# Nanobody replacements against a Paenibacillus LytTR-type protein

The target is an HTH LytTR-type domain-containing protein from Paenibacillus, possibly just one domain of it. Its site combines a hydrophobic helical face with a neighboring strand and loops. All structures and binding outcomes here are computed, not measured.

Target sequence: MLQVSSAAPSRNVYEEFNPKLDAYYFKIGDYGLISFHGRNYTIKKRMSSADKAKLLSDSSFYRLTSNFYVNLDKITHIENQALYFKDKISGDKCIPVSRRTQEQIRRLLIKMNHIAI

Starting nanobody: EVQLVESGGGLVQAGESLRLSCAASGSISSYLWVGWYRQPPGKQREGVAAIILGETLEYAESVKGRFAISKANAKNTVYLQMNSLRPEDTAVYYCKVANLSTSYWGQGTQVTVSS

A model of the two together, with the target as the first chain:
Amino acid sequence: MLQVSSAAPSRNVYEEFNPKLDAYYFKIGDYGLISFHGRNYTIKKRMSSADKAKLLSDSSFYRLTSNFYVNLDKITHIENQALYFKDKISGDKCIPVSRRTQEQIRRLLIKMNHIAI
Amino acid sequence: EVQLVESGGGLVQAGESLRLSCAASGSISSYLWVGWYRQPPGKQREGVAAIILGETLEYAESVKGRFAISKANAKNTVYLQMNSLRPEDTAVYYCKVANLSTSYWGQGTQVTVSS
Repeated sequence: MLQVSSAAPSRNVYEEFNPKLDAYYFKIGDYGLISFHGRNYTIKKRMSSADKAKLLSDSSFYRLTSNFYVNLDKITHIENQALYFKDKISGDKCIPVSRRTQEQIRRLLIKMNHIAI
Repeated sequence: EVQLVESGGGLVQAGESLRLSCAASGSISSYLWVGWYRQPPGKQREGVAAIILGETLEYAESVKGRFAISKANAKNTVYLQMNSLRPEDTAVYYCKVANLSTSYWGQGTQVTVSS
């Protein structure tokens, strides 16, 4: 069952799904079927090759494996080789990652926001 | 999108302390980077202090031991405690929150330290 959880924006996820705004991560299945995983819902969409290419080229999504992408904008916490997503209070979702991946993400964050000496 | 408003700046004498606050219009616990930057007169903006990955604190070398960053997630507020202020700390101070692809800045608060 999909749950509408927005308290602020007037967006209806079932009518206006936007992967960048709504998905924590997505998984690519067979025949262009993509599973988008949000706060308490999963939305499956069959995407054209053009739409898929646009999705995969979006810098908001980081490739964990060939078929598994995480939304960098939704990561709220990184601890003990896991990525955590928004709404920590409402039952966090997390994805295990390698130590190498955790460090790569940490280095990216520092590079983007470097503190000058 | 989040809006950030800094406050607590002012004119103080060298050796005194100030505490800056940065009030956010939304949750700051959603950001991997929370930090303070400053722009001294006639110079480029530089980093001062940050909370990284929610827990790790980093400081510019020139402020280590004198400044302390903290946050109160329940109040959506970031703080910068500035002790033992020096004339070279004179700057407009900005707070920033960031994830890996987006960032938001405040409008700044002036800190002036006289000798």

Numbering is sequential along each chain, not an antibody scheme. Every replacement is in the binder, and each candidate is compared with the current lead, initially the starting nanobody.

At the start, binder Leu32, Trp33, Leu53 and Leu100 surround the target's helical Leu109. Binder Tyr37 and Lys96 hydrogen-bond to target Asn113, and binder Ser101 to target Asp73.

## Serine 30 to arginine, serine 103 to alanine

What follows from changing these CDR1 and CDR3 serines? The predicted effect is strongly negative, with no reliable pose. Ser30 only grazes the target and Ser103 makes no steady contact, so the contacts leave this unexplained. The starting design stays.

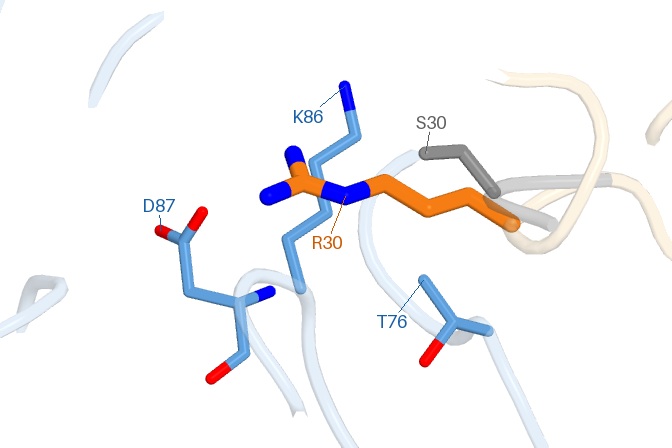
Serine 30 to arginine, overlaid on the earlier pose near target Thr76, Lys86 and Asp87 (old side chain gray, new orange, target blue). Here and below, any dashes link polar atoms that lie close in one sampled model; a bond that most other predictions lack is treated as absent in the text.

## Glutamate 58 to phenylalanine, leucine 100 to phenylalanine

How do aromatic rings fare in CDR2 and CDR3? This candidate is predicted to bind better and becomes the current lead. Phe100 keeps leucine's neighbors, target Leu72, Ile105, Leu108, Leu109 and Met112, perhaps filling that hydrophobic patch more fully. Position 58 stays peripheral but sheds its charge. Binder Ile52 gains packing on target Ile110, and binder Thr56 a hydrogen bond to target Arg106.

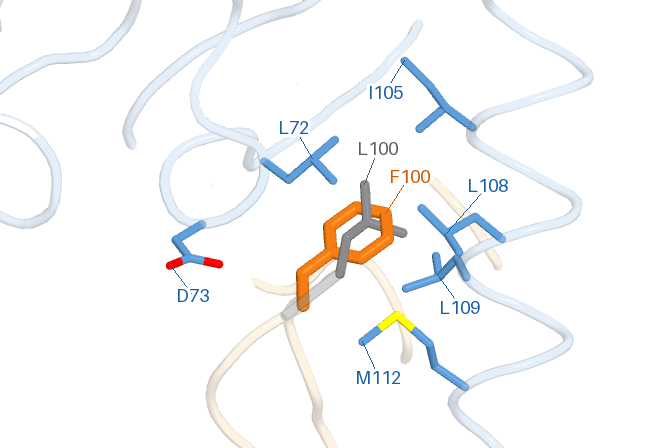
Leucine 100 to phenylalanine among target Leu72, Ile105, Leu109 and Met112.

## Isoleucine 52 to tyrosine, leucine 53 to phenylalanine, serine 101 to aspartate

What about two CDR2 rings and a CDR3 acid? The combination is computed to be highly unfavorable and is dropped. No trustworthy pose emerges. The rings may crowd the target helix where Ile52 and Leu53 sit, and Asp101 could repel target Asp73.

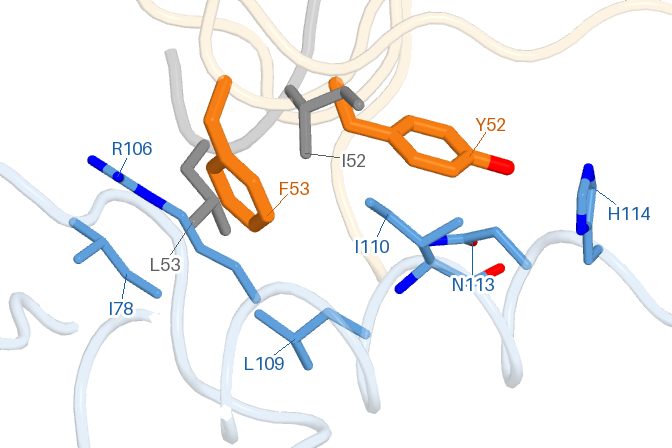
Leucine 53 to phenylalanine and isoleucine 52 to tyrosine near target Ile78, Arg106 and Ile110.

## Serine 30 to threonine, phenylalanine 100 to leucine

What happens with threonine in CDR1 and leucine back in CDR3? Predicted binding is worse, so the current lead stands. Leu100 misses target Ile105, and Thr30 only brushes target Thr76, which serine packs against. Either loss could matter.

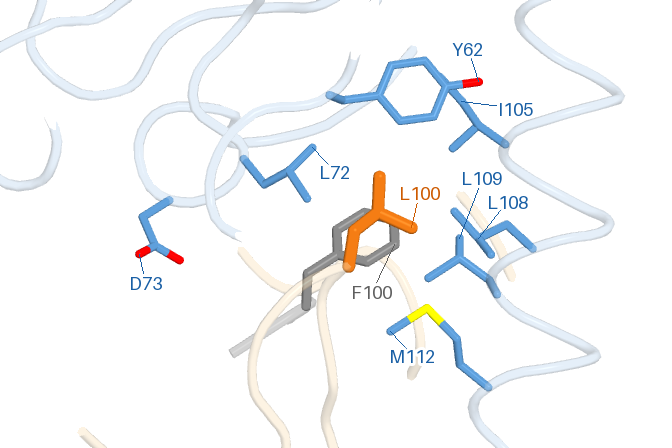
Phenylalanine 100 to leucine near target Leu72, Ile105 and Leu109.

## Serine 30 to leucine, phenylalanine 58 to tryptophan, phenylalanine 100 to tryptophan

What does added bulk in every CDR do? Its predicted effect is sharply negative, and the candidate is discarded. Tryptophan may be too large for the patch holding Phe100, but without a dependable pose the cause is uncertain.

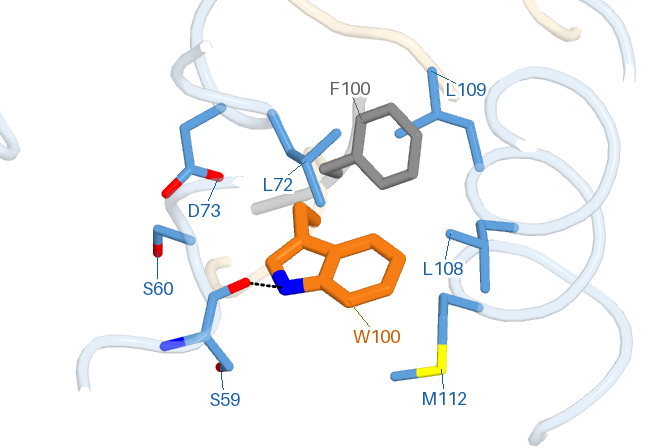
Phenylalanine 100 to tryptophan near target Leu72, Leu108 and Met112.

## Isoleucine 52 to serine, phenylalanine 100 to tyrosine

How are two new hydroxyls received? The pair is predicted to bind far worse and is not kept. The model cannot place it confidently. Serine plausibly gives up packing on target Ile110, while tyrosine brings a polar group to a hydrophobic patch.

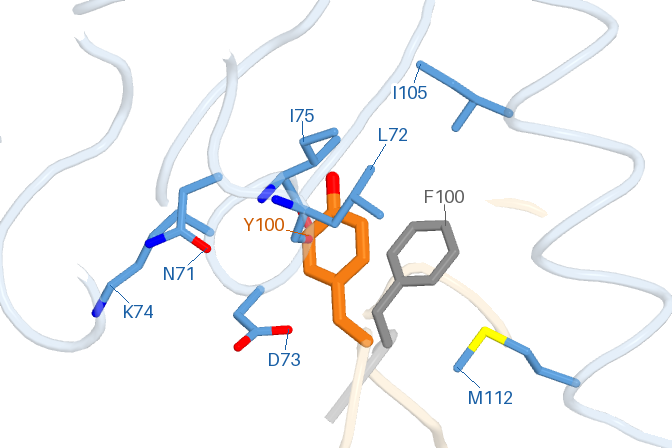
Phenylalanine 100 to tyrosine, overlaid on the earlier pose near target Leu72, Ile105 and Met112.

## Phenylalanine 58 to aspartate, phenylalanine 100 to leucine

What if both rings go? The change is computed to be very unfavorable, leaving the current lead in place. No reliable pose forms, although the start has a similar acid and the same leucine here, so the contacts offer little explanation.

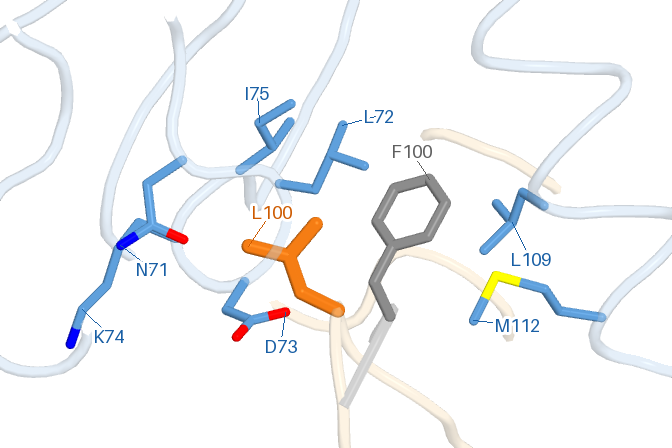
Phenylalanine 100 to leucine, overlaid on the earlier pose near target Leu72, Leu109 and Met112.

## Serine 30 to methionine, isoleucine 52 to asparagine, phenylalanine 100 to leucine

How does this change across the three loops fare? It is predicted to bind much worse and is set aside, its pose unresolved. Leu100 docks in other candidates, so suspicion falls on Met30, or on polar Asn52 facing target Ile110.

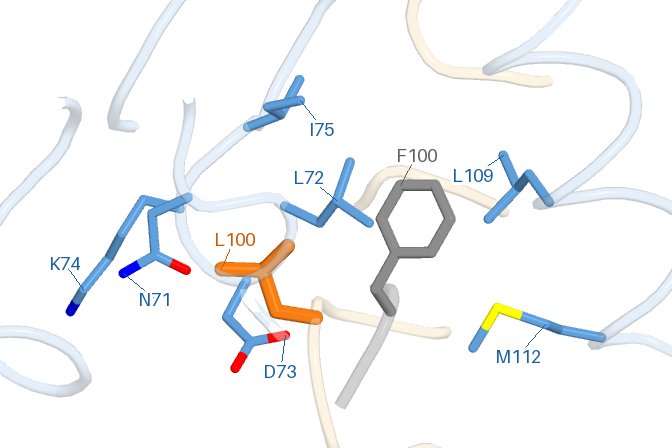
Phenylalanine 100 to leucine, overlaid on the earlier pose beside target Leu72, Asp73 and Met112.

## Leucine 32 to methionine, isoleucine 52 to arginine

What comes of longer side chains in CDR1 and CDR2? The predicted effect is strongly negative, and neither is kept. With no credible pose, one can only infer that arginine suits target Ile110 poorly, or that methionine disturbs Leu32's packing along the target strand.

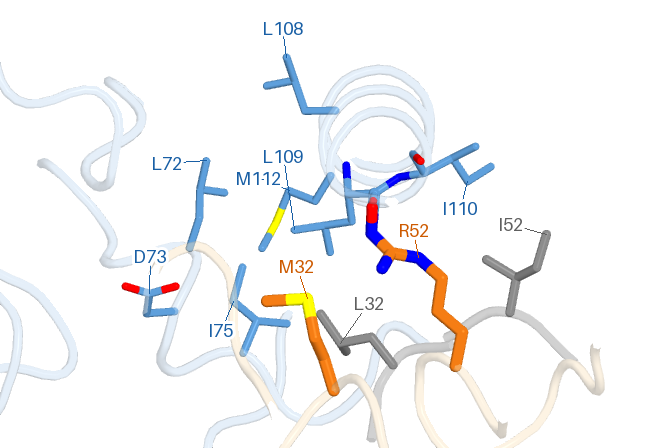
Leucine 32 to methionine and isoleucine 52 to arginine near target Ile75, Leu109 and Ile110.

## Tryptophan 33 to histidine, phenylalanine 100 to tyrosine

How do more polar rings perform in CDR1 and CDR3? They are predicted to bind worse and are dropped. His33 hydrogen-bonds to target Asn113 but loses tryptophan's packing on target Leu109, Ile110 and Ile115. The pose shifts: Tyr100 moves toward target Ser60 and Asp73, and binder Tyr37 loses its hydrogen bond. The new polar contacts apparently do not compensate.

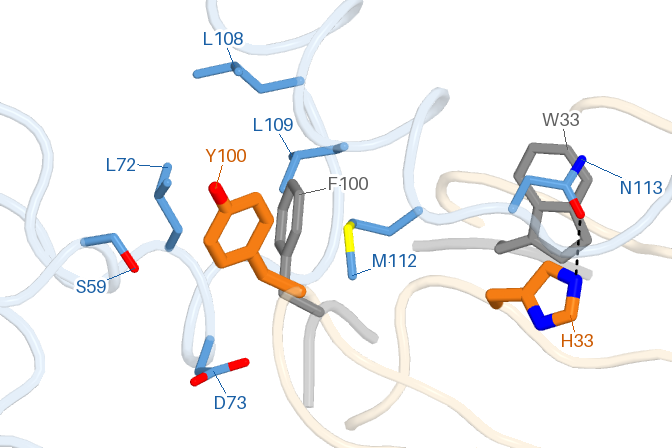
Phenylalanine 100 to tyrosine and tryptophan 33 to histidine near target Leu72, Asp73 and Asn113.

## Leucine 32 to phenylalanine, leucine 53 to isoleucine, glutamate 55 to lysine

What results from reshaping two leucines and reversing a CDR2 charge? The outcome is computed to be unfavorable, so the current lead remains. The pose is uncertain. Both leucines lie between the target's strand and Leu109, where a ring or an earlier branch may fit badly.

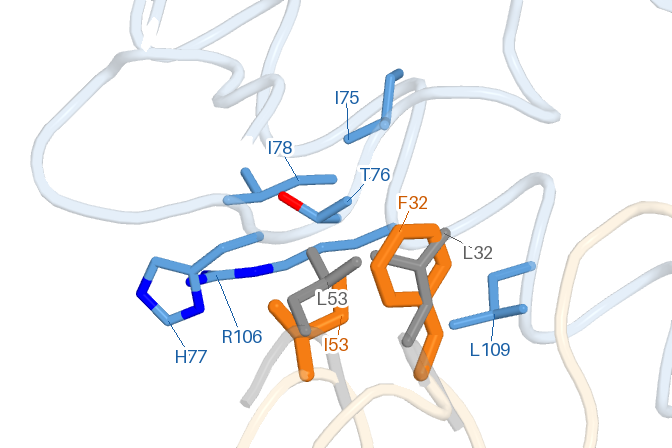
Leucine 53 to isoleucine and leucine 32 to phenylalanine near target His77, Ile78 and Leu109.

## Leucine 32 to serine, tryptophan 33 to phenylalanine, glutamate 55 to tyrosine

What about smaller CDR1 residues with a new CDR2 ring? This candidate is predicted to bind far better and becomes the current lead. Ser32 makes only light contact, while Phe33 retains target Leu109, Asn113 and Ile115. Tyr55 packs on target Glu79, removing a possible repulsion between acids. Binder Ala50, Ile52 and Leu53 gain target Ile115, Leu109 and His77, respectively, suggesting that a slimmer CDR1 lets CDR2 settle closer.

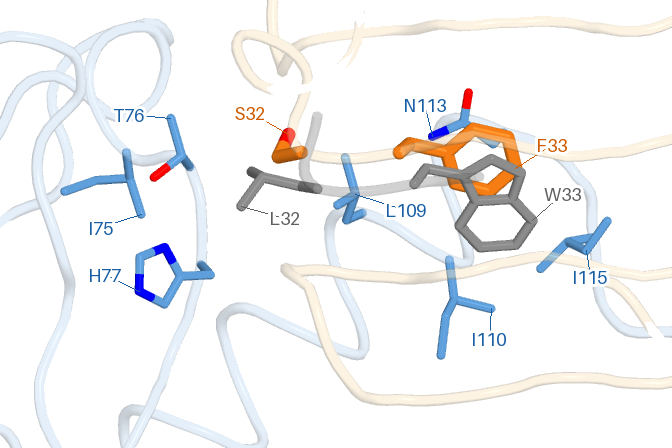
Tryptophan 33 to phenylalanine and leucine 32 to serine near target Thr76, Leu109 and Ile115.

## Leucine 53 to histidine, phenylalanine 58 to methionine

How does CDR2 take this pair? The predicted effect is negative, and it is not retained. His53 keeps leucine's contacts, including the backbone pairing with target Ile78, and adds others, but burying a polar ring may carry a cost. Met58 trades target Ile115 and Ala116 for Ile110 and Ile117, while binder Ile52 loses target Leu109.

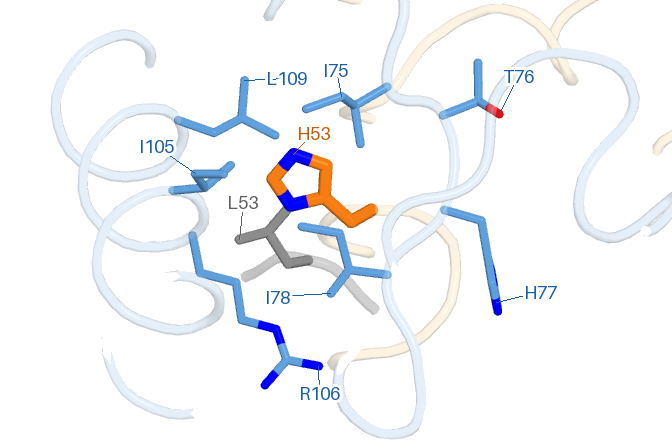
Leucine 53 to histidine among target His77, Ile78, Ile105 and Leu109.

## Serine 30 to arginine, phenylalanine 58 to lysine, phenylalanine 100 to leucine

What do two positive charges and a leucine do? Predicted binding is essentially unchanged, and the current lead stays. Arg30 forms a salt bridge with target Asp87, though close to the like-charged target Lys86. That bridge and extra CDR2 contacts may offset the packing lost at positions 58 and 100.

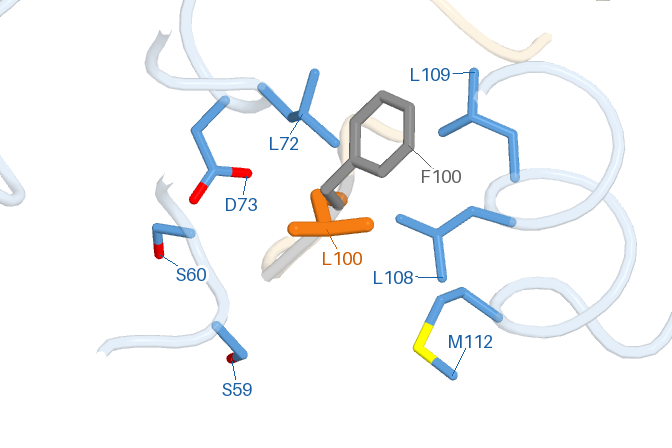
Phenylalanine 100 to leucine near target Leu72, Asp73 and Met112.

## Serine 32 to asparagine, phenylalanine 33 to tryptophan

What if both CDR1 residues grow? The candidate is predicted to bind worse and is dropped. Asn32 hydrogen-bonds to the backbone of target Leu72 and Ile75, and Trp33 regains target Ile110. However, binder Ala50 loses target Ile115 and binder Leu53 loses target Ile105, as though the bulk holds CDR2 away.

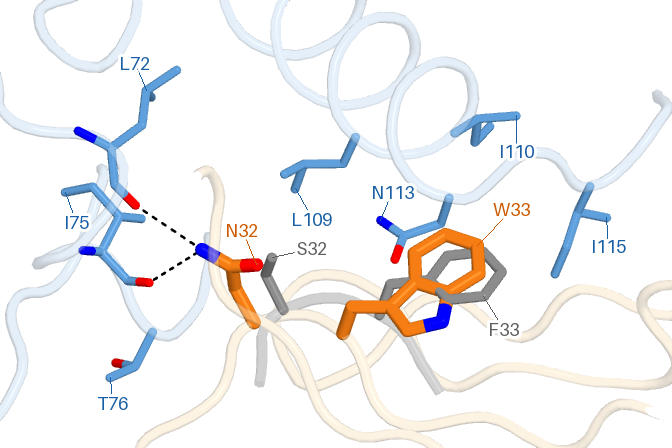
Phenylalanine 33 to tryptophan and serine 32 to asparagine near target Ile75, Leu109 and Ile110.

## Serine 29 to leucine, alanine 50 to tryptophan, serine 101 to histidine

How does enlarging a small residue in each CDR turn out? It is computed to be highly unfavorable and is not adopted. Leu29 stays peripheral, and His101 adds hydrogen bonds to target Ser59. But Trp50 finds no steady contact, and binder positions 37, 50 and 58 all lose target Ile115, suggesting that tryptophan disrupts this cluster.

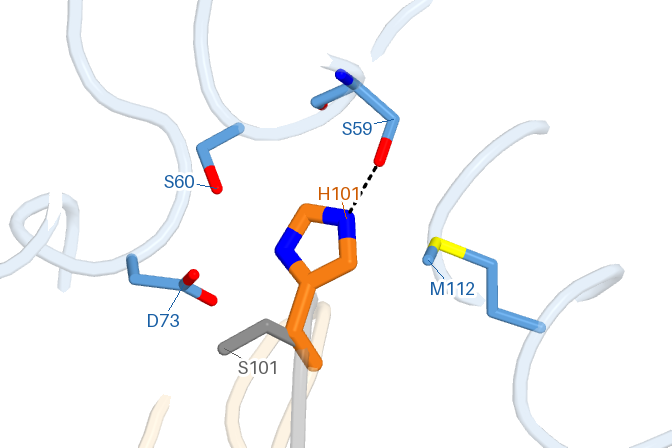
Serine 101 to histidine near target Ser59, Ser60, Asp73 and Met112.

## Phenylalanine 33 to tryptophan, phenylalanine 100 to leucine

What happens when these positions revert to their starting residues? Predicted binding is much worse, so both phenylalanines stay. Leu100 packs only against target Met112, and binder positions 33, 52 and 100 all lose target Leu109. Binder Ala50 and Leu53 lose the same contacts as in the previous candidate restoring Trp33, which hints at tryptophan's bulk.

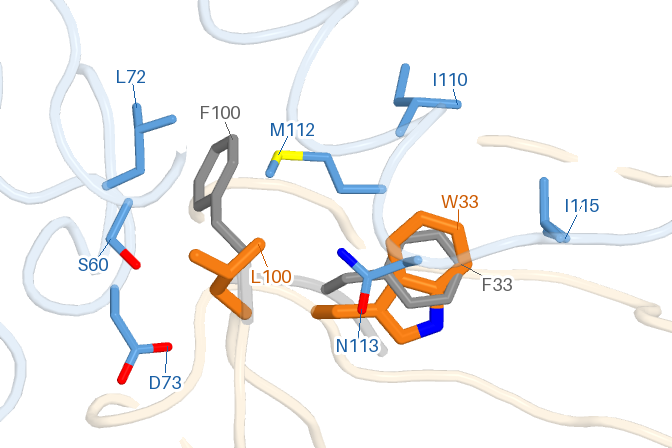
Phenylalanine 100 to leucine and phenylalanine 33 to tryptophan near target Met112, Asn113 and Ile115.

## Tyrosine 55 to histidine, threonine 56 to tyrosine

What does changing these CDR2 neighbors do? The predicted effect is positive, making this the current lead. Position 55 shifts its packing from target Glu79 to Ile78. Tyr56 gives up threonine's hydrogen bond to target Arg106 but still packs there, possibly gaining from an aromatic face against the positive charge.

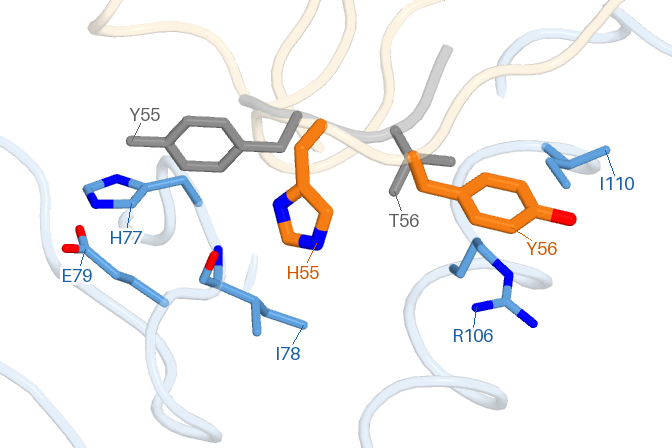
Tyrosine 55 to histidine and threonine 56 to tyrosine near target Ile78, Glu79 and Arg106.

## Phenylalanine 100 to isoleucine, serine 101 to alanine

How does CDR3 fare with two aliphatic residues? The pair is computed to be unfavorable and is not kept. Phe100 in the current lead packs on target Ser59, Ser60, Leu72, Asp73 and Met112, whereas Ile100 packs on target Leu72, Leu108 and Leu109. Ala101 loses the side-chain hydrogen bond to target Asp73. Either change may contribute.

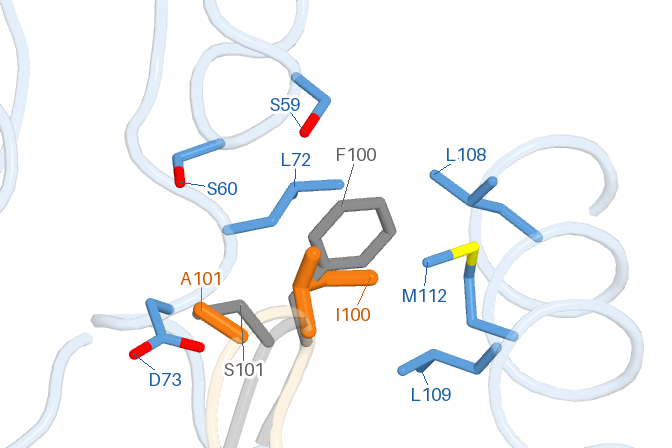
Phenylalanine 100 to isoleucine and serine 101 to alanine near target Leu72, Asp73 and Met112.

## What the predictions favor

The best design carries Ser32, Phe33, His55, Tyr56, Phe58 and Phe100. It is predicted to bind far better than the start, with a confidently modelled interface.

Final nanobody: EVQLVESGGGLVQAGESLRLSCAASGSISSYSFVGWYRQPPGKQREGVAAIILGHYLFYAESVKGRFAISKANAKNTVYLQMNSLRPEDTAVYYCKVANFSTSYWGQGTQVTVSS

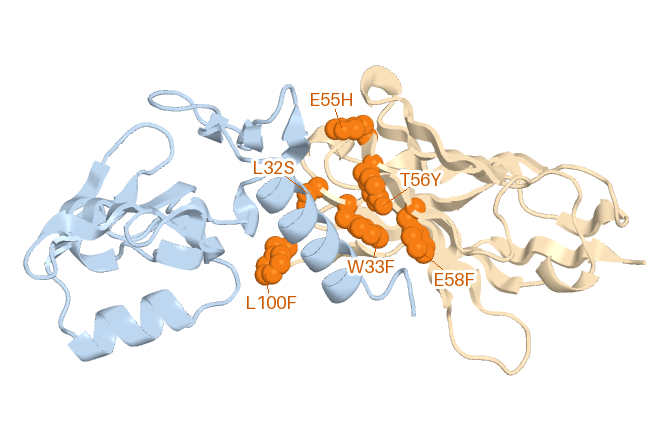
The final complex, with the target pale blue, the binder pale orange and side chains differing from the start as orange spheres.

Because replacements always come in groups, each individual preference is an inference. The predictions favor a compact CDR1, with small Ser32 and with Phe33 against target Asn113 and Ile115. In CDR2, they favor aliphatic Ile52 and Leu53 on the target helix around Leu109, with Leu53 also pairing with target Ile78's backbone. His55 suits target Ile78, Tyr56 suits target Arg106, and small Ala50 shares target Ile115 with Phe58.

In CDR3, the predictions favor phenylalanine at 100, beside target Leu72 and Met112, and serine at 101, bonded to target Asp73. Binder Tyr37 and Lys96 keep their hydrogen bonds to target Asn113.

The predictions argue against bulk at binder positions 32, 33 and 50, polar or charged residues at 52, and extra hydrogen bonds gained at the expense of hydrophobic packing.